# Shaping a minibinder against a YkgJ family protein

Our target is a YkgJ family cysteine cluster protein from Aliiroseovarius, possibly a single domain of it. The site combines a loop-rich region with a helical surface bearing both charged and hydrophobic side chains.

Here is the target sequence: MSSANTGGAIPALTADCQACMGICCVAPSFEKSAEFALSKPALTPCPHLTDRDRCKIYRNLEWHGFSACEKFDCKGAGQYLTQVVYPGKSWRDTPEQKAAMAESYRRLRRVHDLLEIFTLAKSLPLDADQEAARQAALSSLIPEEGWSEESLKRSEADGLFGRLQTVLATFRSAYARKP

We begin with this three-helix minibinder of 70 residues: MSLFEKLDKEVEKLVKSDEFDYDKLYDLAKEAAKELLKFLRSMGVTKEDIDEYIDLFIIRAFIAAIKYNR

In silico complex, binder last:
């Protein structure tokens, strides 16, 4: 079947927080610790998130006691969520929209983590069957029309992430050798 | 620096040392994954998701070791 998406391009896996609504500052809970200077419930925006969806301490996260946020990398899930899954929408619109966006973000984080590792796995000495499985995995993670809230939910419910984790396990012969 | 970037640098350091072995590489990956898991638990991460994150770090560590052993 011919596809309008003939390039099969992998989405950008480098975070661009200027193109993002800051869902990572909203969705997770924080527990005050050496890594988070304050506690916040899930789905409550961090006090450092501005009205322009920017973190006002971004350049000094560790100094302000937010080293957890420096250690975290969404791998571009944030801007993809903002620009592809929910164009023209915001977590500020309604509580229902906020909850839906947080769930889609969780799923998209899994997608982007898997996209990165299946891309990097090309450098492993995979045999022909393993390489074919790697390419099939990438194809399933890059839907022709992009991800939507519905397709993310459906793919998770259909067991996509578990199946792809099983594919990664089959690569063990190429990387986990012991004498 | 993200945990993945930190792991990559620790793997480079290990590969270039005289003390490299695959058990140490595996341990680096597990410790990096445990560090991330402290922060993911508050986001409703399931037990199955935790295992998958550990696997991702292990595979990434071996990929980095191949990169730096060239």
């Amino acid at each position: 079947m011919s596809s309008a998406n003939t390039g099969g391009a992998i989405p950008a896996l480098t975070a661009d927080c200027q193109a993002c609504m800051g869902i990572c500052c909203v969705a997770p809970s924080f527990e005050k610790s050496a890594e988070f200077a304050l506690s916040k419930p899930a789905l409550t925006p961090c006090p450092h998130l501005t009205d322009r969806d920017r973190c006002k301490i971004y350049r000094n996260l560790e100094w302000h006691g937010f080293s957890a946020c420096e250690k975290f990398d969404c791998k571009g899930a944030g801007q993809y969520l903002t620009q592809v899954v929910y164009p023209g929408k915001s977590w500020r619109d309604t509580p229902e929209q906020k909850a839906a966006m947080a769930e889609s973000y969780r799923r998209l984080r899994r997608v982007h983590d898997l996209l990165e590792i299946f891309t990097l796995a090309k450098s492993l000495p995979l045999d022909a069957d393993q390489e074919a499985a790697r390419q099939a995995a990438l194809s399933s993670l890059i839907p022709e029309e992009g991800w939507s809230e519905e397709s993310l939910k459906r793919s998770e419910a259909d067991g996509l992430f578990g199946r792809l984790q099983t594919v990664l396990a089959t690569f063990r012969s190429a990387y986990a050798r012991k004498p | 620096m993200s945990l993945f970037e930190k792991l990559d640098k620790e793997v480079e350091k290990l590969v270039k040392s005289d003390e490299f072995d695959y058990d140490k590489l595996y341990d680096l990956a597990k410790e990096a994954a445990k560090e991330l898991l402290k922060f993911l638990r508050s986001m409703g991460v399931t037990k199955e998701d935790i295992d998958e994150y550990i696997d991702l770090f292990i595979i990434r560590a071996f990929i980095a070791a191949i990169k730096y052993n060239r």

Every structure and binding outcome here is a computational prediction, and none has been measured. Each variant is built on the running best and compared with it.

## The binder's third helix

We first change leucine 56 to valine, phenylalanine 62 to leucine and isoleucine 63 to methionine. Computed binding goes down sharply. In the starting design, Leu56 rests on the target's Ile117, Phe62 on its Tyr175, and Ile63 among its Ile117, Leu120, Ala121 and Leu124. The variant cannot be placed reliably on the target, so we have no new contacts to read. All three replacements are hydrophobic, which suggests that shape matters too.

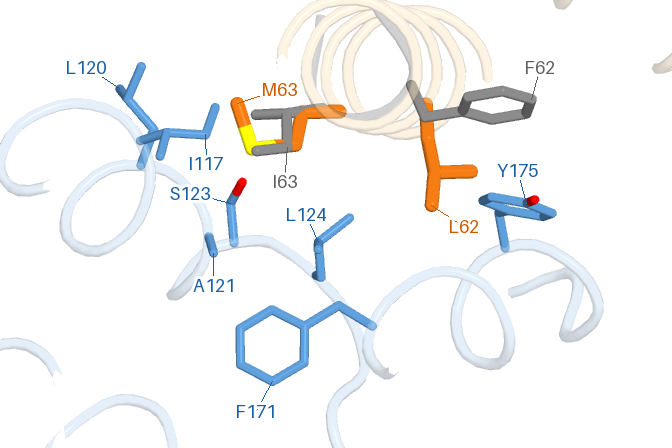
Isoleucine 63 to methionine and phenylalanine 62 to leucine near the target's Ile117, Leu120, Leu124 and Tyr175, with old side chains gray, new ones orange and target residues blue. These views use one predicted model apiece and draw its polar contacts as dashes; only those that persist from model to model count as bonds in the text.

Changing tyrosine 53 to asparagine makes computed binding go down. The tyrosine lies against the target's Arg110 and hydrogen-bonds to its Asp113. Asparagine, probably too short for either job, only grazes Asp113. The binder shifts and loses its backbone hydrogen bonds to the target's Glu70 and Lys71.

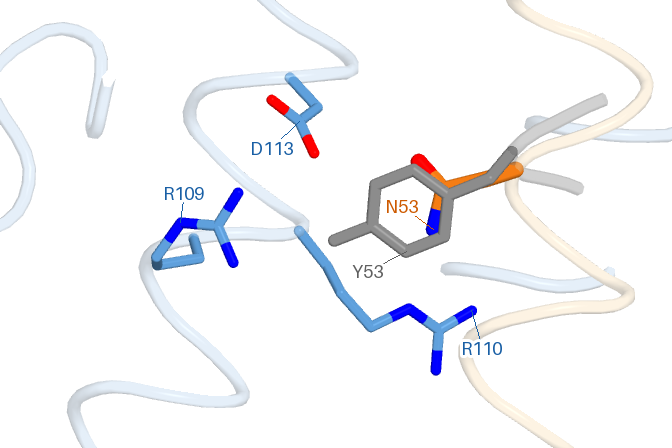
Tyrosine 53 to asparagine, beside the target's Arg109, Arg110 and Asp113.

Now take aspartate 49 to glutamate with isoleucine 66 to valine. Computed binding goes up, and this becomes the running best. The longer acid moves its salt bridge from the target's Arg110 to Arg106. Val66 settles against the target's Leu124 and Tyr175, where isoleucine makes only glancing contact with the Ser123 to Pro125 stretch. Either mutation could be responsible.

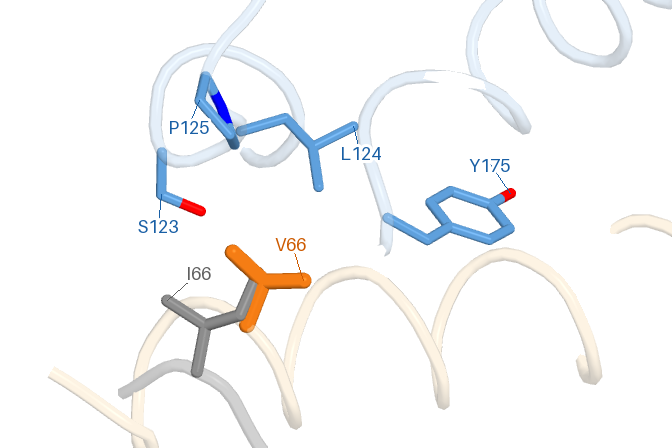
Isoleucine 66 to valine, with the target's Ser123, Leu124, Pro125 and Tyr175.

## The two ends of the binder

With methionine 1 to histidine, computed binding goes down. The methionine's backbone hydrogen-bonds to the target's Glu70, whereas histidine hardly reaches it. Far away, the binder's Ile59 also loses contact with the target's Ile117. Why a terminal side chain should do this is unclear.

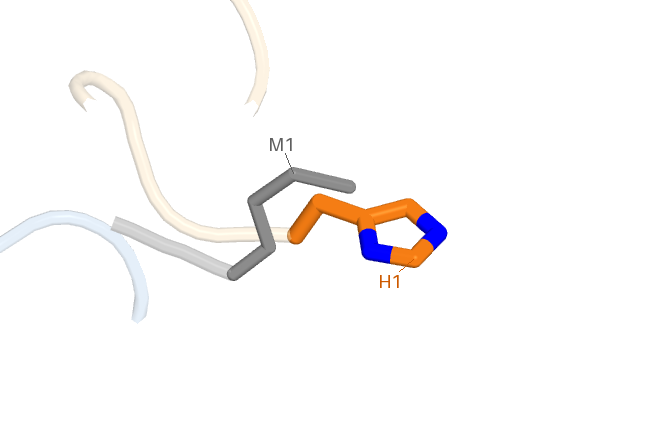
Methionine 1 to histidine, with no target residue near enough to be drawn.

The next variant combines leucine 3 to glutamine, phenylalanine 62 to isoleucine and valine 66 to isoleucine. Computed binding falls. Gln3 keeps the backbone hydrogen bond to the target's Lys71 but gives up leucine's packing against it. Ile62 still meets the target's Tyr175, while Ile66 loses valine's fit against that residue and Leu124. The binder's Ile63 also loses some packing, so the cost may be spread around.

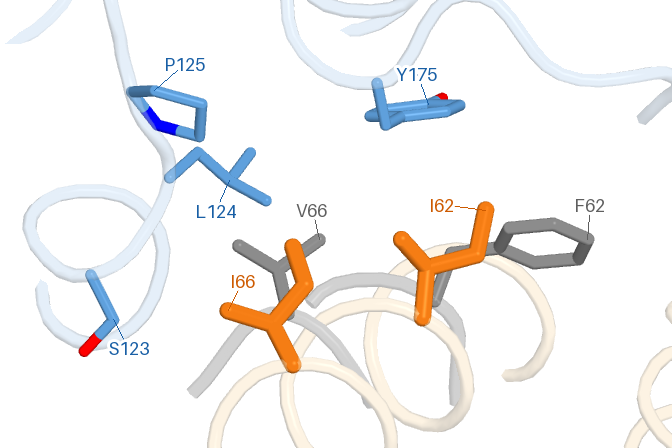
Valine 66 to isoleucine and phenylalanine 62 to isoleucine, near the target's Leu124, Pro125 and Tyr175.

## The second helix and its neighbours

Mutate serine 42 to glycine, and computed binding goes up, giving a new running best. In the preceding best design, the serine touches the target's Phe36; glycine itself contacts very little. But the binder's Leu36 now reaches the target's Phe72, and its Phe39 gains the target's Pro28 and Cys69. The benefit seems indirect, coming from how the rest of the helix seats.

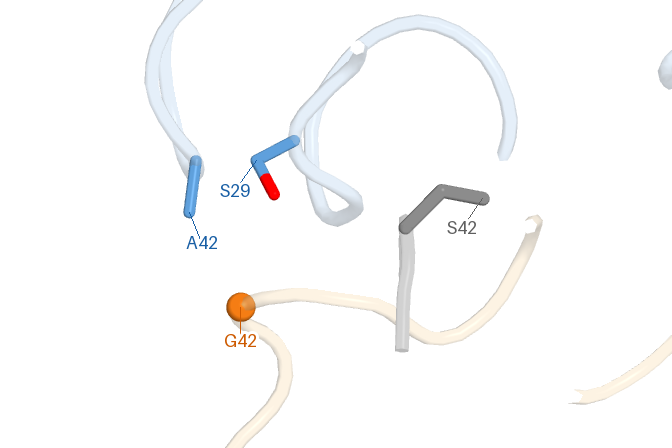
Serine 42 to glycine near the target's Ser29 and Ala42, with the old binder overlaid on the new pose.

For arginine 41 to tyrosine, glutamate 49 to tryptophan and arginine 70 to histidine together, computed binding goes down. Arg41 makes a salt bridge with the target's Glu31 and backbone hydrogen bonds with its Ser29; tyrosine keeps none of this. Trp49 leans on the target's Arg106 but cannot replace glutamate's salt bridges to Arg106 and Arg110. His70 adds a hydrogen bond to the target's Tyr175, apparently too little to compensate.

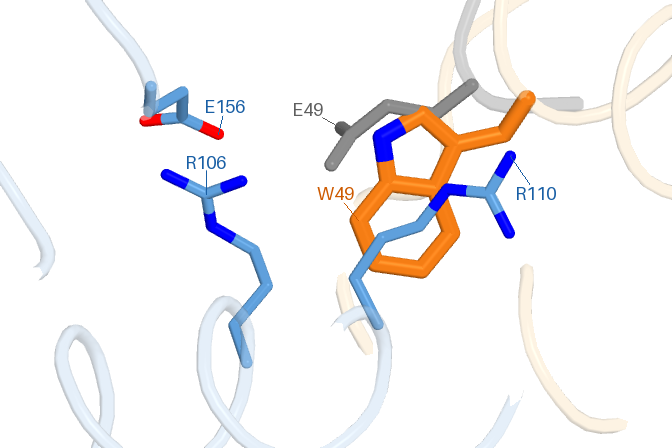
Glutamate 49 to tryptophan, among the target's Arg106, Arg110 and Glu156.

Computed binding drops when we change phenylalanine 39 to asparagine. The ring nestles among the target's Pro28, Phe36, Cys69 and Phe72, while asparagine touches only its Ala68. A small polar amide is probably a poor partner for this hydrophobic patch.

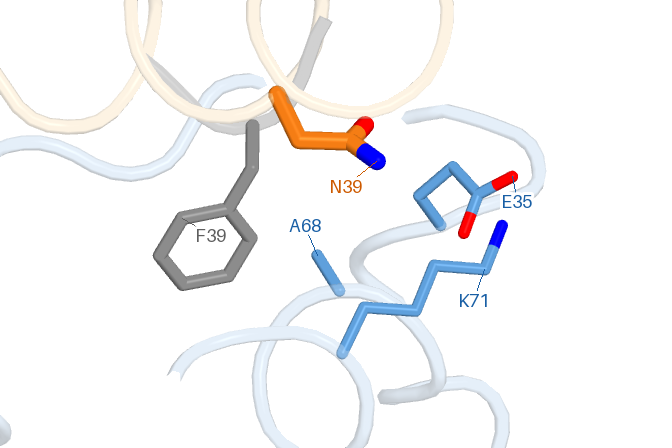
Phenylalanine 39 to asparagine near the target's Glu35, Ala68 and Lys71, with the old binder overlaid on the new pose.

Alanine 64 to leucine leaves computed binding about level, so we keep alanine. The leucine reaches the target's Leu120, where alanine has no lasting contact. Meanwhile, the binder's Leu36 leaves the target's Phe72, and its Arg41 lets go of the target's Ser29. These changes may cancel.

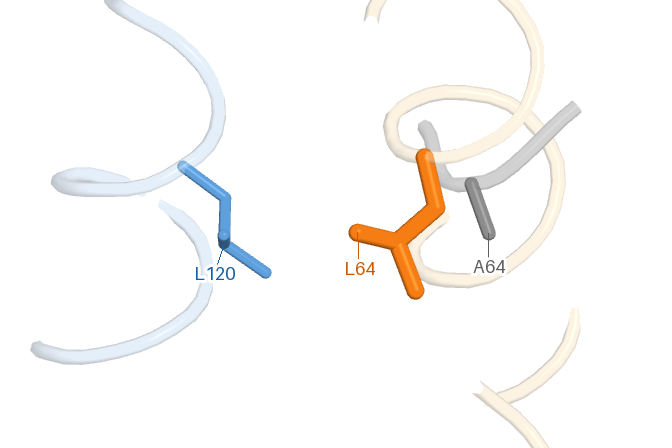
Alanine 64 to leucine, next to the target's Leu120.

Next come leucine 3 to phenylalanine, lysine 38 to proline and valine 45 to leucine. Computed binding holds steady, and the running best stands. Phe3 still lies on the target's Lys71 but loses the backbone hydrogen bond. Pro38 presses on the target's Glu35 and Phe36, and Leu45 on its Arg106, where the old side chains only brush them. More contact does not guarantee a better prediction.

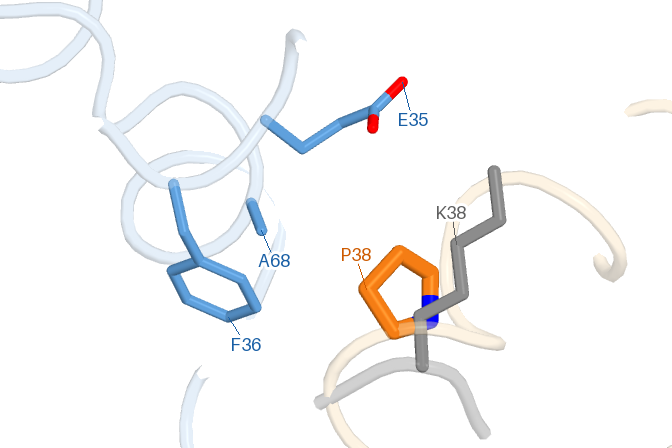
Lysine 38 to proline, with the target's Glu35, Phe36 and Ala68.

We combine phenylalanine 39 to asparagine with aspartate 55 to asparagine and valine 66 to proline, and computed binding goes down. Asn39 touches the target's Ala68 and Phe72 but loses its Pro28, Phe36 and Cys69. Asn55 gains a hydrogen bond to the target's Gln165. Proline, which tends to disrupt helices, gives up valine's contacts with the target's Leu124 and Tyr175. Asn39 is unfavorable alone, so we cannot tell what the others contribute.

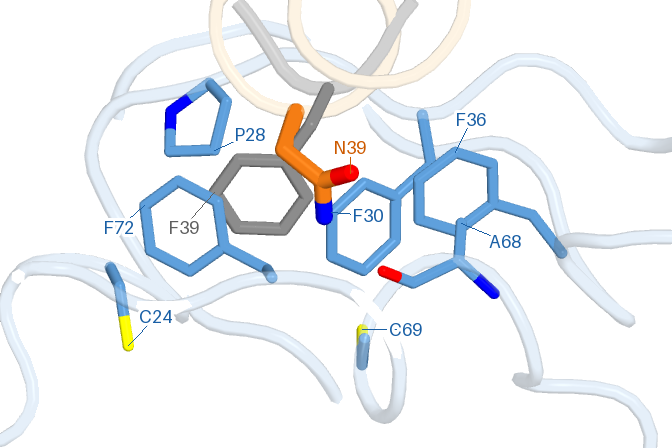
Phenylalanine 39 to asparagine, amid the target's Pro28, Phe36, Ala68, Cys69 and Phe72.

## Along the target's helical surface

Pair leucine 3 to tyrosine with isoleucine 63 to tryptophan, and computed binding plunges. Tyr3 loses leucine's packing and backbone hydrogen bond at the target's Lys71. Trp63 keeps the target's Leu120 and hydrogen-bonds to its Ser123, but abandons Ile117, Ala121 and Leu124. The whole binder moves, perhaps because the large ring cannot fit where isoleucine sits.

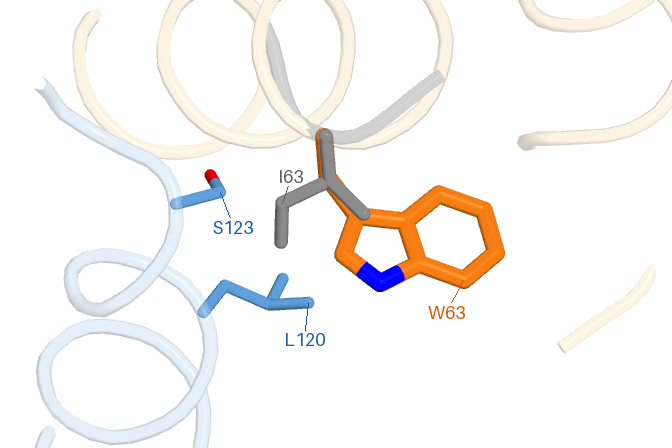
Isoleucine 63 to tryptophan by the target's Leu120 and Ser123, with the old binder overlaid on the new pose.

Leucine 40 to glutamine plus glutamate 52 to valine sends computed binding far down. Position 40 makes little contact with either side chain. Glu52, however, forms a salt bridge with the target's Arg110 and rests on its Gln165. Valine trades both for the target's Leu114, and the pose shifts. The lost charge pair is a plausible cause, though Gln40 could also unsettle the binder.

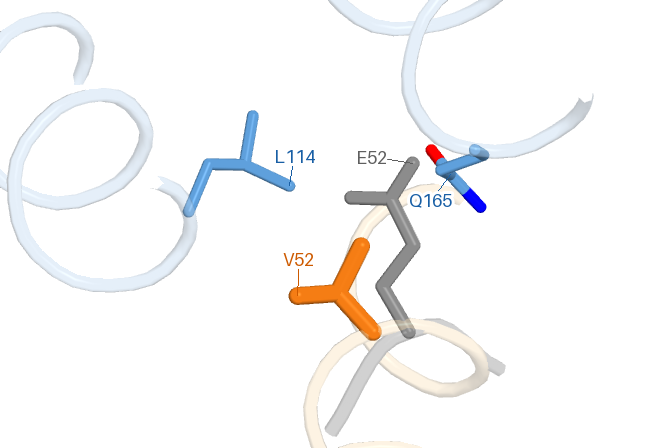
Glutamate 52 to valine near the target's Leu114 and Gln165, with the old binder overlaid on the new pose.

With glutamate 52 to valine and tyrosine 53 to glutamate, computed binding goes down steeply. Val52 touches the target's Leu114 and Gln165, but the Arg110 salt bridge is again gone. Tyr53 hydrogen-bonds to the target's Arg109 in the running best; Glu53 instead pairs with its Lys75, uncomfortably near the like charge of its Asp113. The binder shifts, suggesting that an acid one position along is no substitute.

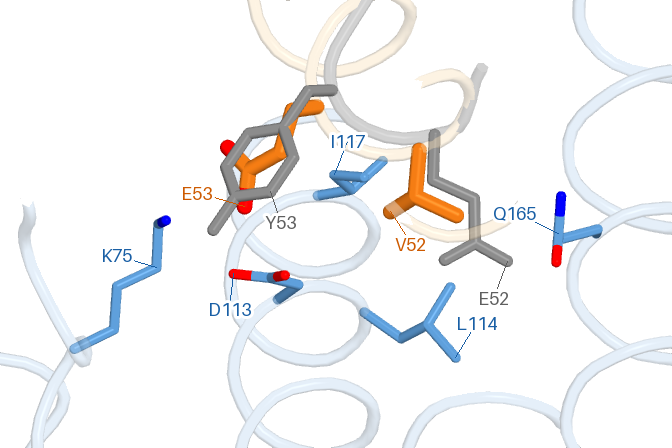
Glutamate 52 to valine and tyrosine 53 to glutamate near the target's Lys75, Asp113, Leu114 and Gln165, with the old binder overlaid on the new pose.

## Around the target's loops

Consider glutamate 35 to glutamine with glycine 42 to asparagine: computed binding goes down. Neutralizing the binder's Glu35 relieves repulsion from the target's own Glu35 but sacrifices a salt bridge to its Lys71. Asn42 adds hydrogen bonds to the target's Ser29. Yet the binder's Leu36 and Phe39 lose the target's Phe72 and Cys69, respectively, contacts that arrived with the glycine.

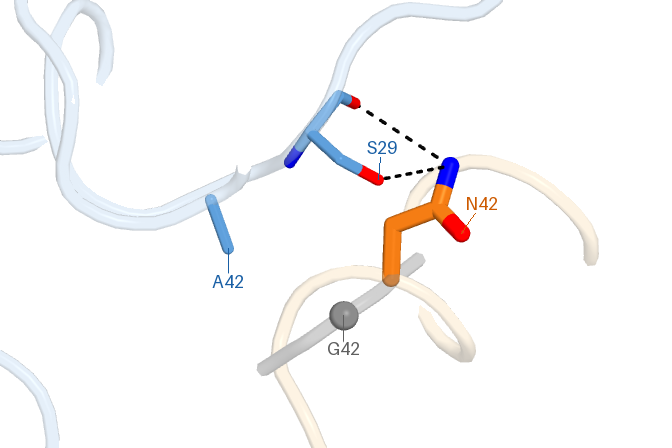
Glycine 42 to asparagine, beside the target's Ser29 and Ala42.

Now we make methionine 1 to asparagine, phenylalanine 4 to tyrosine and phenylalanine 39 to leucine. Computed binding goes up, and all three enter the running best. Asn1 restores the backbone hydrogen bond to the target's Glu70, which methionine by now only skims. Tyr4 lies against the target's Asp73 and Lys75, polar neighbours that may suit it, whereas Phe4 scarcely touches the target. Leu39 stays hydrophobic, keeping the target's Phe72 and exchanging its other partners for Ala68 and Lys71. We cannot divide the credit.

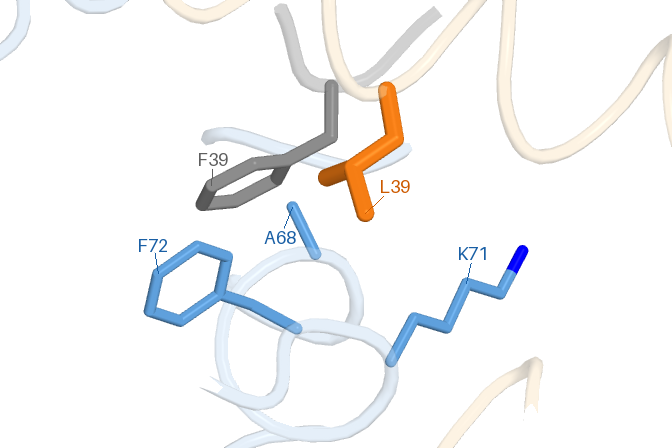
Phenylalanine 39 to leucine with the target's Ala68, Lys71 and Phe72, the old binder overlaid on the new pose.

After glycine 42 to leucine and valine 66 to tyrosine, computed binding is essentially unchanged, and neither is kept. Leu42 retains glycine's backbone hydrogen bond to the target's Glu31 and adds packing on its Glu31, Ser33, Glu35 and Phe36. Tyr66 keeps the target's Leu124, trading Tyr175 for Ser123 and Pro125. Evidently position 42 can hold a larger side chain in this setting.

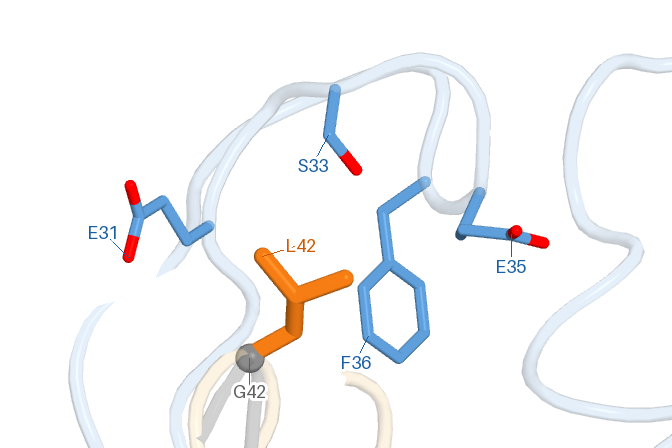
Glycine 42 to leucine, against the target's Glu31, Ser33, Glu35 and Phe36.

Methionine 43 to phenylalanine lowers computed binding. Methionine fits among the target's Pro28, Phe36 and Phe72, with a backbone hydrogen bond to its Ser29. The ring keeps Pro28 but turns toward the target's Ala27, Tyr105 and Arg109, and the binder's Leu39 loses Phe72 too. The flexible chain probably follows this surface better.

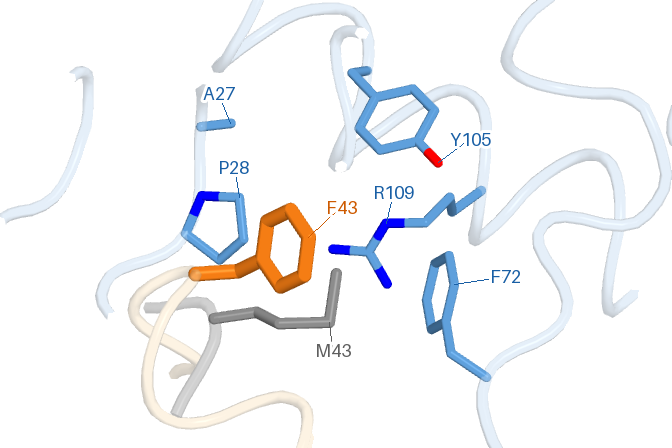
Methionine 43 to phenylalanine near the target's Ala27, Pro28, Phe72, Tyr105 and Arg109, with the old binder overlaid on the new pose.

## What this target wants

The best design overall carries Asn1, Tyr4, Leu39, Gly42, Glu49 and Val66. Its computed binding is far above that of the starting design, and its interface is predicted with confidence.

Its sequence is: NSLYEKLDKEVEKLVKSDEFDYDKLYDLAKEAAKELLKLLRGMGVTKEEIDEYIDLFIIRAFIAAVKYNR

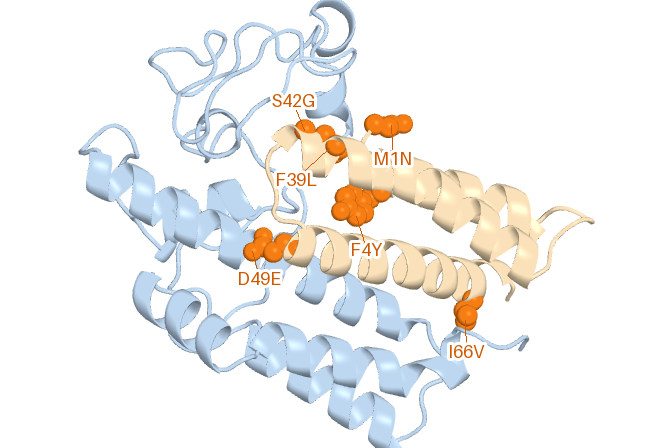
The final complex, with the target pale blue, the binder pale orange and side chains that differ from the start as orange spheres.

On the third helix, the predictions favor well-fitted hydrophobic residues: the binder's Leu56, Ile59, Phe62, Ile63 and Val66 cover the target's Leu114, Ile117, Leu120, Leu124 and Tyr175. They favor glutamates at binder positions 49 and 52, facing the target's Arg106 and Arg110, and tyrosine at 53, reaching its Asp113.

On the second helix, they favor a hydrophobic residue at 39 and methionine at 43, both against the target's Phe72, with glycine preferred to serine at 42. At the binder's amino terminus, Asn1, Leu3 and Tyr4 hold the target's Glu70 to Lys75 stretch through backbone hydrogen bonds and packing.

The predictions argue against histidine at binder position 1, asparagine at 39 or 53, and phenylalanine at 43. Removing the acid at 52 or replacing Ile63 accompanies the largest computed losses, though always alongside other mutations. Preserve those anchors first, and judge any added contact by what it displaces.